Scientist: The target is a bacterial DUF4186 domain-containing protein: MFTTAQERKNALSKSKFRSRFFLSPEDIEYIKKASWPVIRSHAYDFIAQRVAPKHPENDGRQTPYAGHPVFKAQHATATCCRGCLAKWYGIPKGRMLTRGEVDMVVVAIVEWLEEHVGKNKVLPEKKSENQVPELQATFW

The starting binder is a nanobody: QVQLVESGGGLVQAGGSLRLSCAASGFTLSKYSSYWYRQAPGKEREWVAAIQYILGRTEYADSVKGRFTISRDNAKNTVYLQMNSLKPEDTAVYYCYVYRDREYWGQGTQVTVSA

Predicted structure:
């Protein structure tokens, strides 16, 4: 078990499986069009509905591998199932996640997405004027 | 069959107000977060407001903060967008949006704000 979030992030970056996830150009475009508040809201919904329950459906397989950039982030951050939450976050099985635990998990997901949109922000597309840093496209 | 139907759009002078409604059928709206987007002619669709199903937390795009309010009436299975202090720049088709297993969009309602 990890004593800090940074120690956990370091361990995740050394996992061959977890470190292979990245955002495609299509994922990055989706995030830009949806906007960050909506992406965070989707992450809350996925965690609350699929992972947080005491007895989640499809236990061990709660999160698809494709279809939404949040799913990729969940696998990369080990927030994809109750077994992963127990191993990497110390959140025991056999009870519903607390609100604070849901918040912590969503923070990990969004941070991973933000970091990986930034790594891919040199997309071959014209950025809007508003100029907001490329990763924080206040355009669209 | 899931359906979202927006209403309440129209023509209004700058400084005026409108209230948009999005009635949901085929699912229980309060189990999902709801969103408003808008699209002005020739522009990309942009997010406007969100209401999260967990605790009813609301968020707004910077361009509308303090002027627009999203709310939900669970008994009517409806989400609202109260738009005050409207500006010509708010002219757009407004869309209701929910994500369940995939994206669901309403048909849109036109809001036109004249100078």
């Amino acid at each position: 078990m990890f004593t800090t979030a940074q120690e956990r992030k370091n361990a995740l970056s050394k996992s061959k499986f977890r470190s292979r996830f990245f955002l495609s150009p299509e994922d990055i475009e989706y995030i830009k069009k949806a906007s960050w508040p909506v992406i965070r809201s989707h992450a809350y919904d996925f965690i609350a509905q699929r992972v947080a329950p005491k007895h989640p459906e499809n236990d061990g397989r709660q999160t698809p591998y494709a279809g939404h950039p949040v799913f990729k982030a969940q696998h990369a951050t080990a927030t994809c199932c109750r077994g992963c939450l127990a191993k990497w976050y110390g959140i025991p099985k056999g009870r519903m996640l607390t609100r604070g635990e849901v918040d912590m998990v969503v923070v990990a997901i969004v941070e991973w997405l933000e970091e990986h949109v930034g790594k891919n922000k040199v997309l071959p597309e014209k950025k809007s004027e508003n100029q907001v840093p490329e990763l924080q496209a206040t355009f669209w | 069959q899931v359906q979202l139907v927006e209403s309440g759009g129209g023509l209004v002078q700058a400084g005026g107000s409108l209230r948009l409604s999005c009635a949901a059928s085929g699912f229980t709206l309060s189990k999902y977060s709801s969103y408003w987007y808008r699209q002005a002619p020739g522009k990309e669709r942009e997010w406007v407001a969100a209401i999260q199903y967990i605790l009813g937390r609301t968020e707004y795009a910077d361009s509308v903060k303090g002027r627009f309010t999203i709310s939900r009436d669970n008994a009517k299975n409806t989400v609202y967008l109260q738009m005050n202090s409207l500006k010509p720049e708010d002219t757009a088709v407004y869309y209701c949006y929910v994500y369940r297993d995939r994206e669901y969009w309403g048909q849109g309602t036109q809001v036109t704000v004249s100078a």

How does it sit?

Colleague: Everything said here about structure and binding is computed, not measured. Numbering is sequential along each chain, not by an antibody scheme. The nanobody lies along a target helix. In CDR1, its Ser33 and Tyr35 face the stretch around target Ser41, while framework Trp47 covers target Pro37 and Val38. CDR2 reaches target Ala48 and Arg99, and its Glu59 forms a salt bridge with target Arg40. In CDR3, Tyr97 and Tyr99 meet target His42.

Scientist: Binder Ser33 hydrogen-bonds to target Ser41 and Asp45. What does valine in its place do?

Colleague: That variant is far less likely to bind, by the model, and has no reliable pose. Valine lacks the hydroxyl and adds a branch, which probably suits this polar spot poorly.

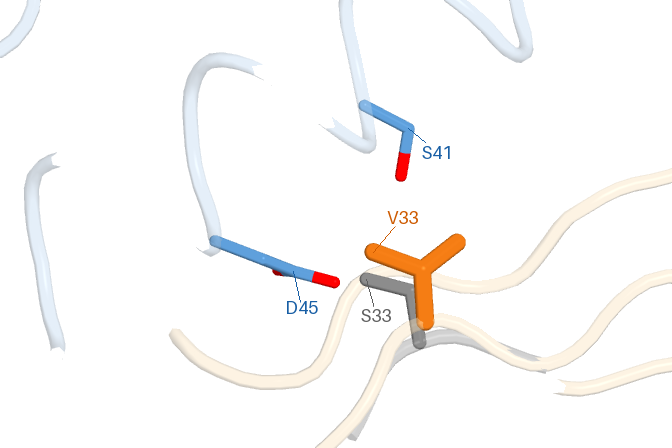
Valine (orange) in place of Ser33 (gray), overlaid on the earlier pose, with target Ser41 and Asp45 (blue). Throughout, dashed lines are the polar contacts of just the one model drawn; the description keeps to bonds found in a majority of the models.

Scientist: And lysine in place of Tyr53, which rests against target Asp45, Ala48 and Gln49?

Colleague: Binding becomes far less likely, and the model cannot place the nanobody with confidence. In this design, CDR2 may depend on that ring for its hold on the helix.

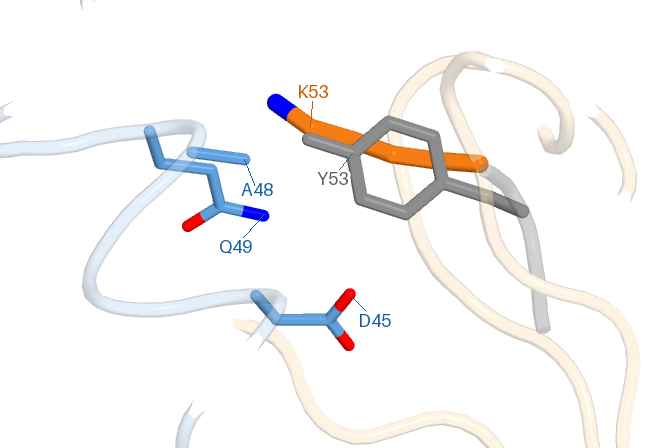
Lysine in place of Tyr53, with target Asp45, Ala48 and Gln49.

Scientist: What about alanine in place of Ile54, which touches target Ala48?

Colleague: The model makes it less likely to bind. Alanine contacts target Tyr44 instead, and presumably fills less of this nonpolar patch.

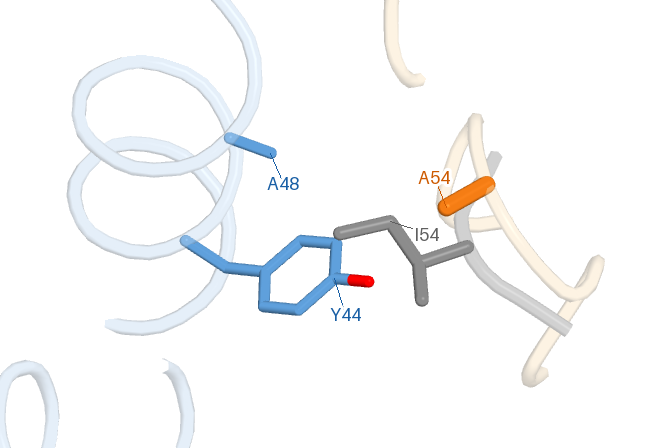
Alanine in place of Ile54, with target Tyr44 and Ala48.

Scientist: Binder Glu103 hydrogen-bonds to target Tyr30. Suppose tyrosine takes its place?

Colleague: Predicted binding is far less likely. The new ring lies against target Tyr30 and Phe139, and binder Tyr97 and Trp105 also reach that phenylalanine. But the hydrogen bond to target Tyr30 goes, as does the one from binder Tyr97 to target His42. Added packing apparently cannot replace those polar contacts.

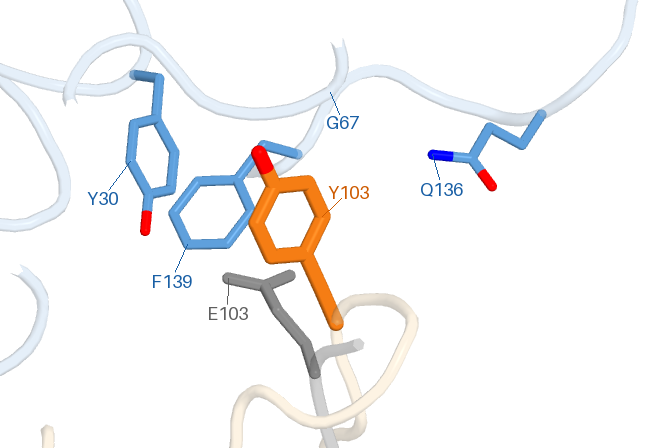
Tyrosine in place of Glu103, with target Tyr30, Gly67, Gln136 and Phe139.

Scientist: Take glutamate in place of Leu55 with isoleucine in place of Arg57. The leucine touches target Arg99, and the binder's arginine puts a like charge near it.

Colleague: The pair is about as likely to bind as the start, which remains the running best. Glu55 forms a salt bridge with target Arg99, Ile57 makes no lasting contact, and binder Ser33 loses its bond to target Ser41. The bridge may only repay the lost leucine packing, though the edits cannot be separated.

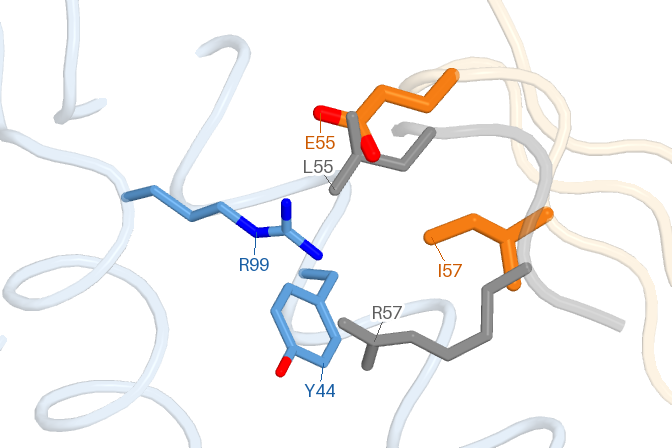
Glutamate in place of Leu55 and isoleucine in place of Arg57, with target Tyr44 and Arg99.

Scientist: How about alanine in place of Ser33, the partner of target Ser41 and Asp45, plus arginine in place of Tyr35? That tyrosine lies over target Val38, Ser41 and His42 and hydrogen-bonds to the serine.

Colleague: By the model, this is far less likely to bind. No dependable pose emerges. The missing hydroxyl at 33, a charge beside nonpolar target Val38, or both could be responsible.

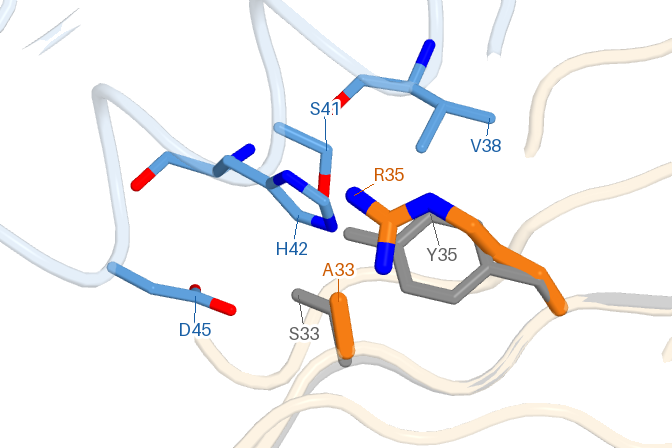
Alanine in place of Ser33 and arginine in place of Tyr35, overlaid on the earlier pose, with target Val38, Ser41, His42 and Asp45.

Scientist: And lysine in place of that same Tyr35, with tryptophan in place of Tyr99, which nestles against target His42, Phe46 and His68?

Colleague: Together they make binding far less likely, leaving the placement uncertain. Lysine brings charge to a partly nonpolar surface, and tryptophan may be too large for its niche, but neither is tested alone.

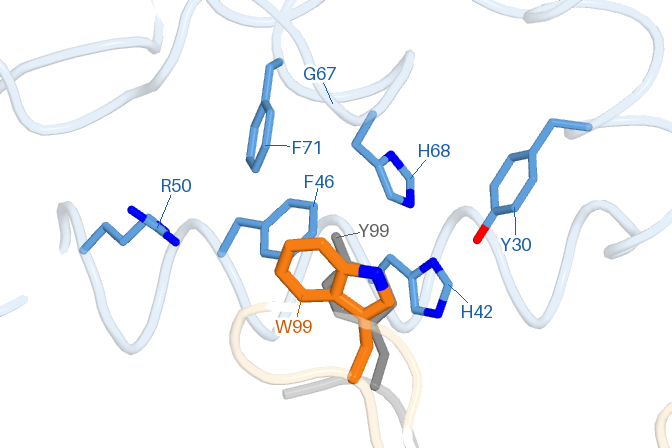
Tryptophan in place of Tyr99, with target Tyr30, His42, Phe46, His68 and neighbours.

Scientist: What of serine in place of Tyr32, which leans on target Gln49, with phenylalanine in place of Tyr99 in that niche?

Colleague: This variant is also far less likely to bind. Without a trustworthy pose, I cannot tell whether the ring at 32 or the hydroxyl at 99 matters more.

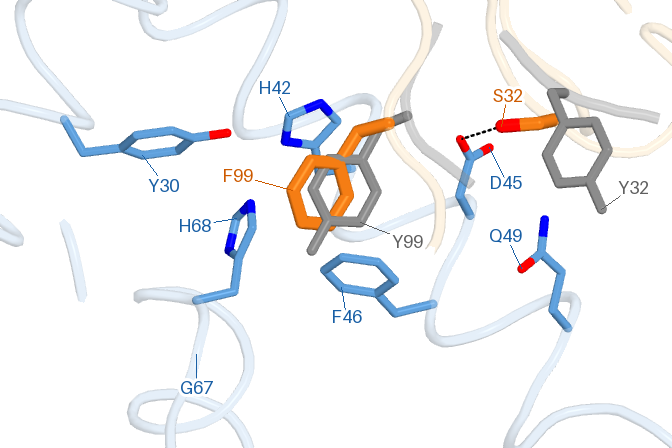
Serine in place of Tyr32 and phenylalanine in place of Tyr99, with target His42, Phe46, Gln49, His68 and neighbours.

Scientist: Suppose proline goes in place of Ser33, opposite target Ser41 and Asp45?

Colleague: The model finds binding far less likely and settles on no clear arrangement. Proline, like valine, removes the hydroxyl, and it may also distort the backbone.

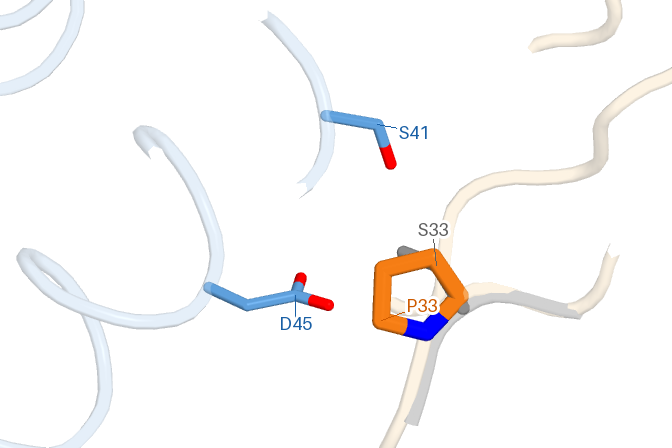
Proline in place of Ser33, overlaid on the earlier pose, with target Ser41 and Asp45.

Scientist: Consider glutamine in place of Tyr35 and phenylalanine in place of Tyr53. The former tyrosine covers target Val38, Ser41 and His42, the latter target Asp45, Ala48 and Gln49.

Colleague: That combination is far less likely to bind, and its pose is unresolved. Glutamine may be too polar for target Val38, although the edit at 53 could contribute.

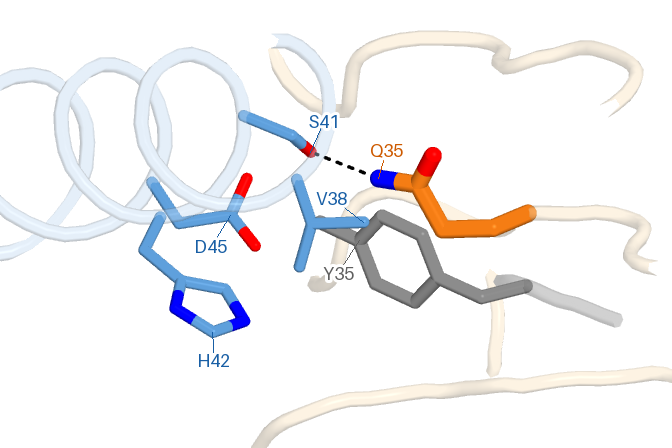
Glutamine in place of Tyr35, with target Val38, Ser41, His42 and Asp45.

Scientist: What about threonine in place of Arg57, the positive charge near target Arg99?

Colleague: It is more likely to bind, by the model, and becomes the running best. Thr57 has no consistent target contact. Binder Gln52 gains hydrogen bonds to target Ser41 and Asp45, while binder Ser33 loses its bond to that serine. Relief of repulsion is plausible, but may not be the whole story, since the variant with Glu55 and Ile57 also removes the charge without a net gain.

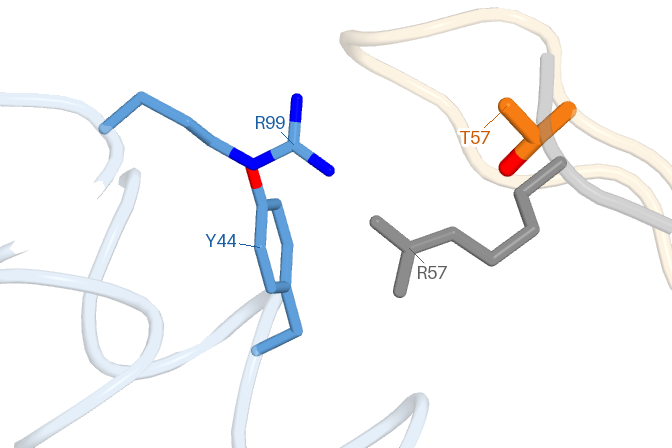
Threonine in place of Arg57, with target Tyr44 and Arg99.

Scientist: With Thr57 carried forward, what does glutamate do in place of Tyr35, over target Val38, Ser41 and His42?

Colleague: It leaves the nanobody far less likely to bind, with no convincing pose. This edit stands alone, and suggests that a charged group is a poor substitute for nonpolar contact here.

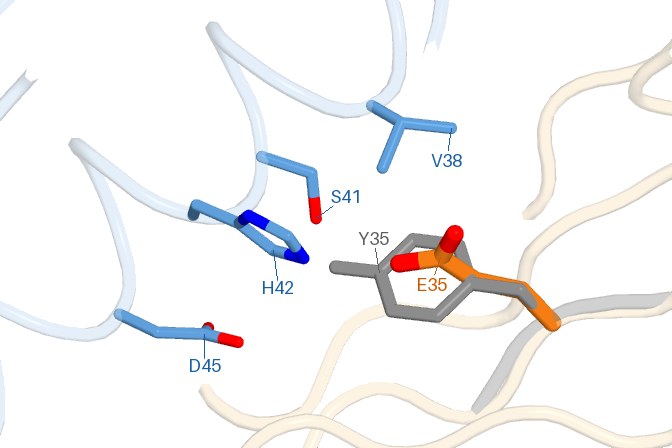
Glutamate in place of Tyr35, overlaid on the earlier pose, with target Val38, Ser41, His42 and Asp45.

Scientist: And histidine in place of Lys31, which has a backbone hydrogen bond with target Gln49?

Colleague: Binding comes out far less likely. Yet that bond survives, and binder Ser33 gains a hydrogen bond to target Ser41 and a backbone one to target Asp45. The contacts do not explain this result.

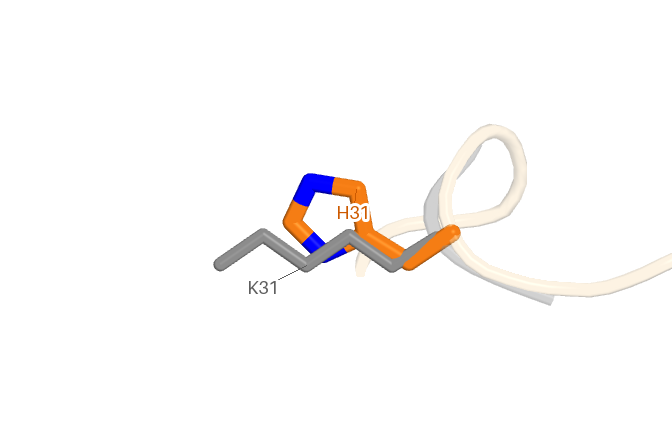
Histidine in place of Lys31, with no target residue near enough to draw.

Scientist: How about histidine in place of Ile54, beside target Ala48, with phenylalanine in place of Tyr97? In the running best, that tyrosine touches target His42 and hydrogen-bonds to target Tyr30.

Colleague: The model rates the variant far less likely to bind and gives it no firm placement. Histidine is more polar than isoleucine, and phenylalanine cannot make the hydroxyl's bond. Either could matter.

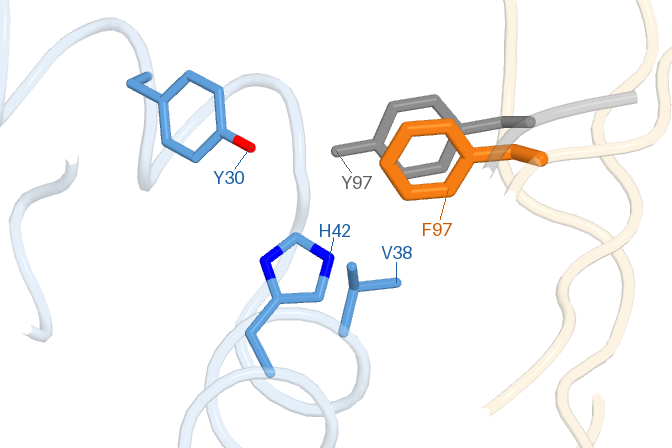
Phenylalanine in place of Tyr97, with target Tyr30, Val38 and His42.

Scientist: Take alanine in place of Leu55, now against target Tyr44, and leucine in place of Arg100, which only grazes target Arg50.

Colleague: The likelihood of binding is essentially unchanged, so neither edit is kept. Ala55 just brushes target Arg99, and Leu100 stays at the fringe of target Arg50. Binder Ser33 takes over from Gln52 in bonding to target Ser41 and Asp45, and binder Tyr32 meets target Gln49. Both edited positions seem peripheral.

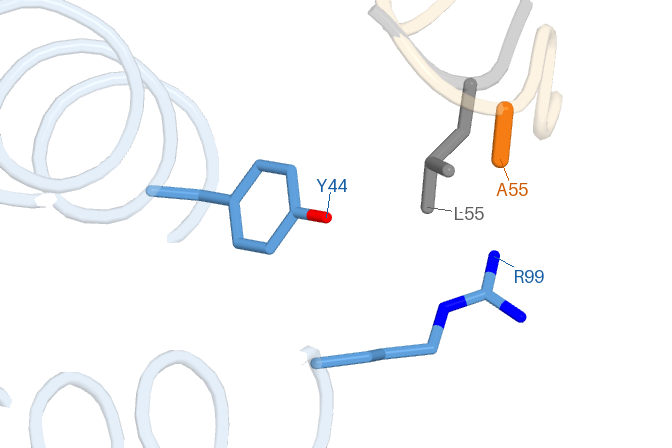
Alanine in place of Leu55, with target Tyr44 and Arg99.

Scientist: What happens with isoleucine in place of Tyr35, on target Val38, Ser41 and His42?

Colleague: It is about as likely to bind as the running best, which keeps its tyrosine. Isoleucine retains only the contact with target Val38. Binder Tyr53 and Ile54 add packing and Ser33 a backbone bond, while binder Gln52 and Glu103 lose bonds to target Asp45 and Tyr30, respectively. Set beside the polar replacements, this suggests that nonpolar contact matters more at 35 than the hydroxyl.

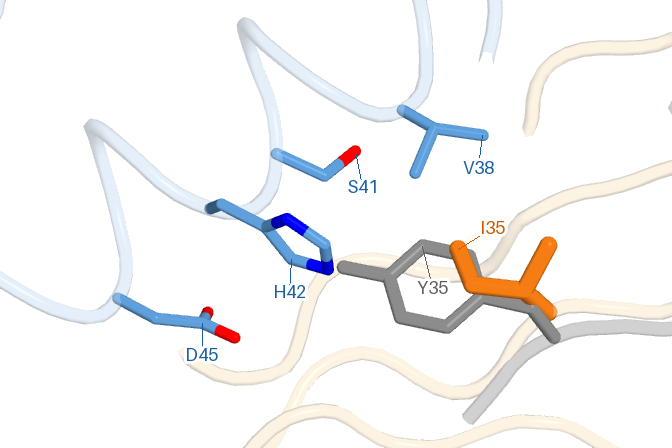
Isoleucine in place of Tyr35, with target Val38, Ser41, His42 and Asp45.

Scientist: And tyrosine in place of Ile54, against target Ala48?

Colleague: The model makes binding more likely, so Tyr54 joins Thr57 in the running best. Its ring spans target Tyr44, Ala48, Arg99 and Val102. That broader coverage probably outweighs the loss of binder Gln52's bonds to target Ser41 and Asp45, and it fits the setback with alanine.

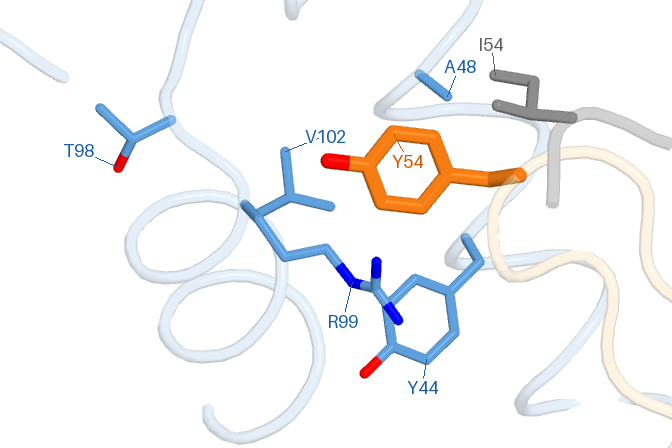
Tyrosine in place of Ile54, with target Tyr44, Ala48, Thr98, Arg99 and Val102.

Scientist: What about lysine in place of Tyr53, now on target Asp45 and Gln49, with aspartate in place of Glu103, which hydrogen-bonds to target Tyr30?

Colleague: This variant is more likely to bind, by the model, and both edits are kept. Lys53 scarcely reaches target Asp45. Asp103 keeps the bond to target Tyr30 and also packs against it, while binder Tyr97 loses its own bond there. Lysine at 53 is very costly in the starting design, so perhaps Tyr54 now supplies CDR2's aromatic hold. Neither edit can be credited alone.

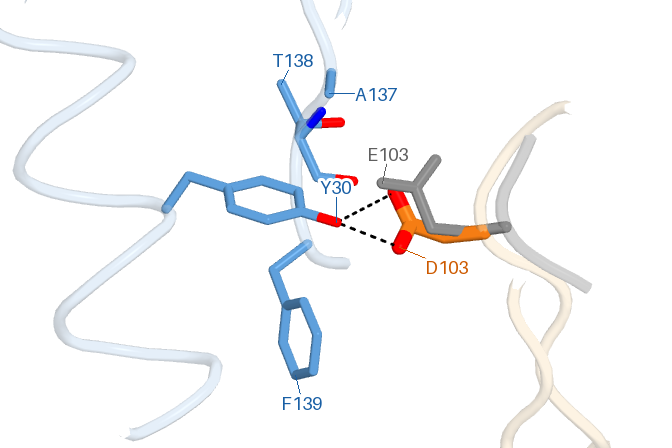
Aspartate in place of Glu103, with target Tyr30, Ala137, Thr138 and Phe139.

Scientist: Which design is best overall?

Colleague: The one carrying Lys53, Tyr54, Thr57 and Asp103. By the model, it is far more likely to bind than the start, and its interface is predicted with confidence. Its sequence is: QVQLVESGGGLVQAGGSLRLSCAASGFTLSKYSSYWYRQAPGKEREWVAAIQKYLGTTEYADSVKGRFTISRDNAKNTVYLQMNSLKPEDTAVYYCYVYRDRDYWGQGTQVTVSA

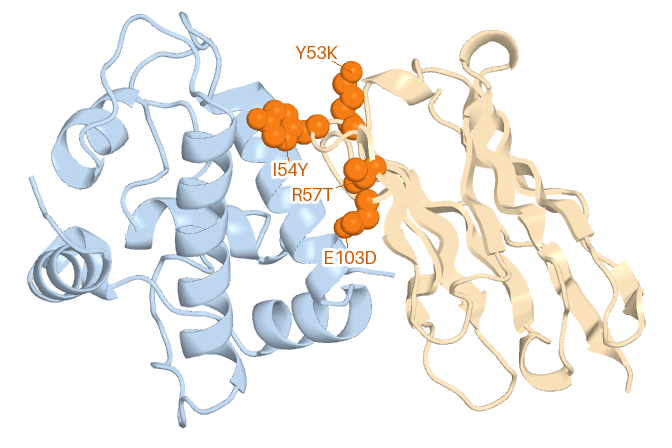
The final complex, with the target pale blue, the binder pale orange and side chains that differ from the start as orange spheres.

Scientist: So what does this target want from a binder?

Colleague: The predictions favor nonpolar coverage of its helix, supported by well-placed polar groups. On the binder, that means serine at 33 for target Asp45, tyrosine or isoleucine at 35 for target Val38, and tyrosine at 54 for the patch around target Tyr44 and Ala48. They also favor an acidic residue at 103 for target Tyr30, and neutral threonine over arginine at 57, near target Arg99.

The best design keeps Tyr97 and Tyr99 on target His42, though those are only edited in pairs. Binder Trp47 on target Pro37 and Val38, binder Glu59 on target Arg40, and the framework contacts with target Ala34, Phe139 and Trp140 go untested.

The predictions argue against charged or strongly polar residues at 35, losing the hydroxyl at 33, shrinking 54, tyrosine at 103 and histidine at 31. Giving up the ring at 53 appears to depend on the surrounding design, so an edit's outcome in one background may not hold in another.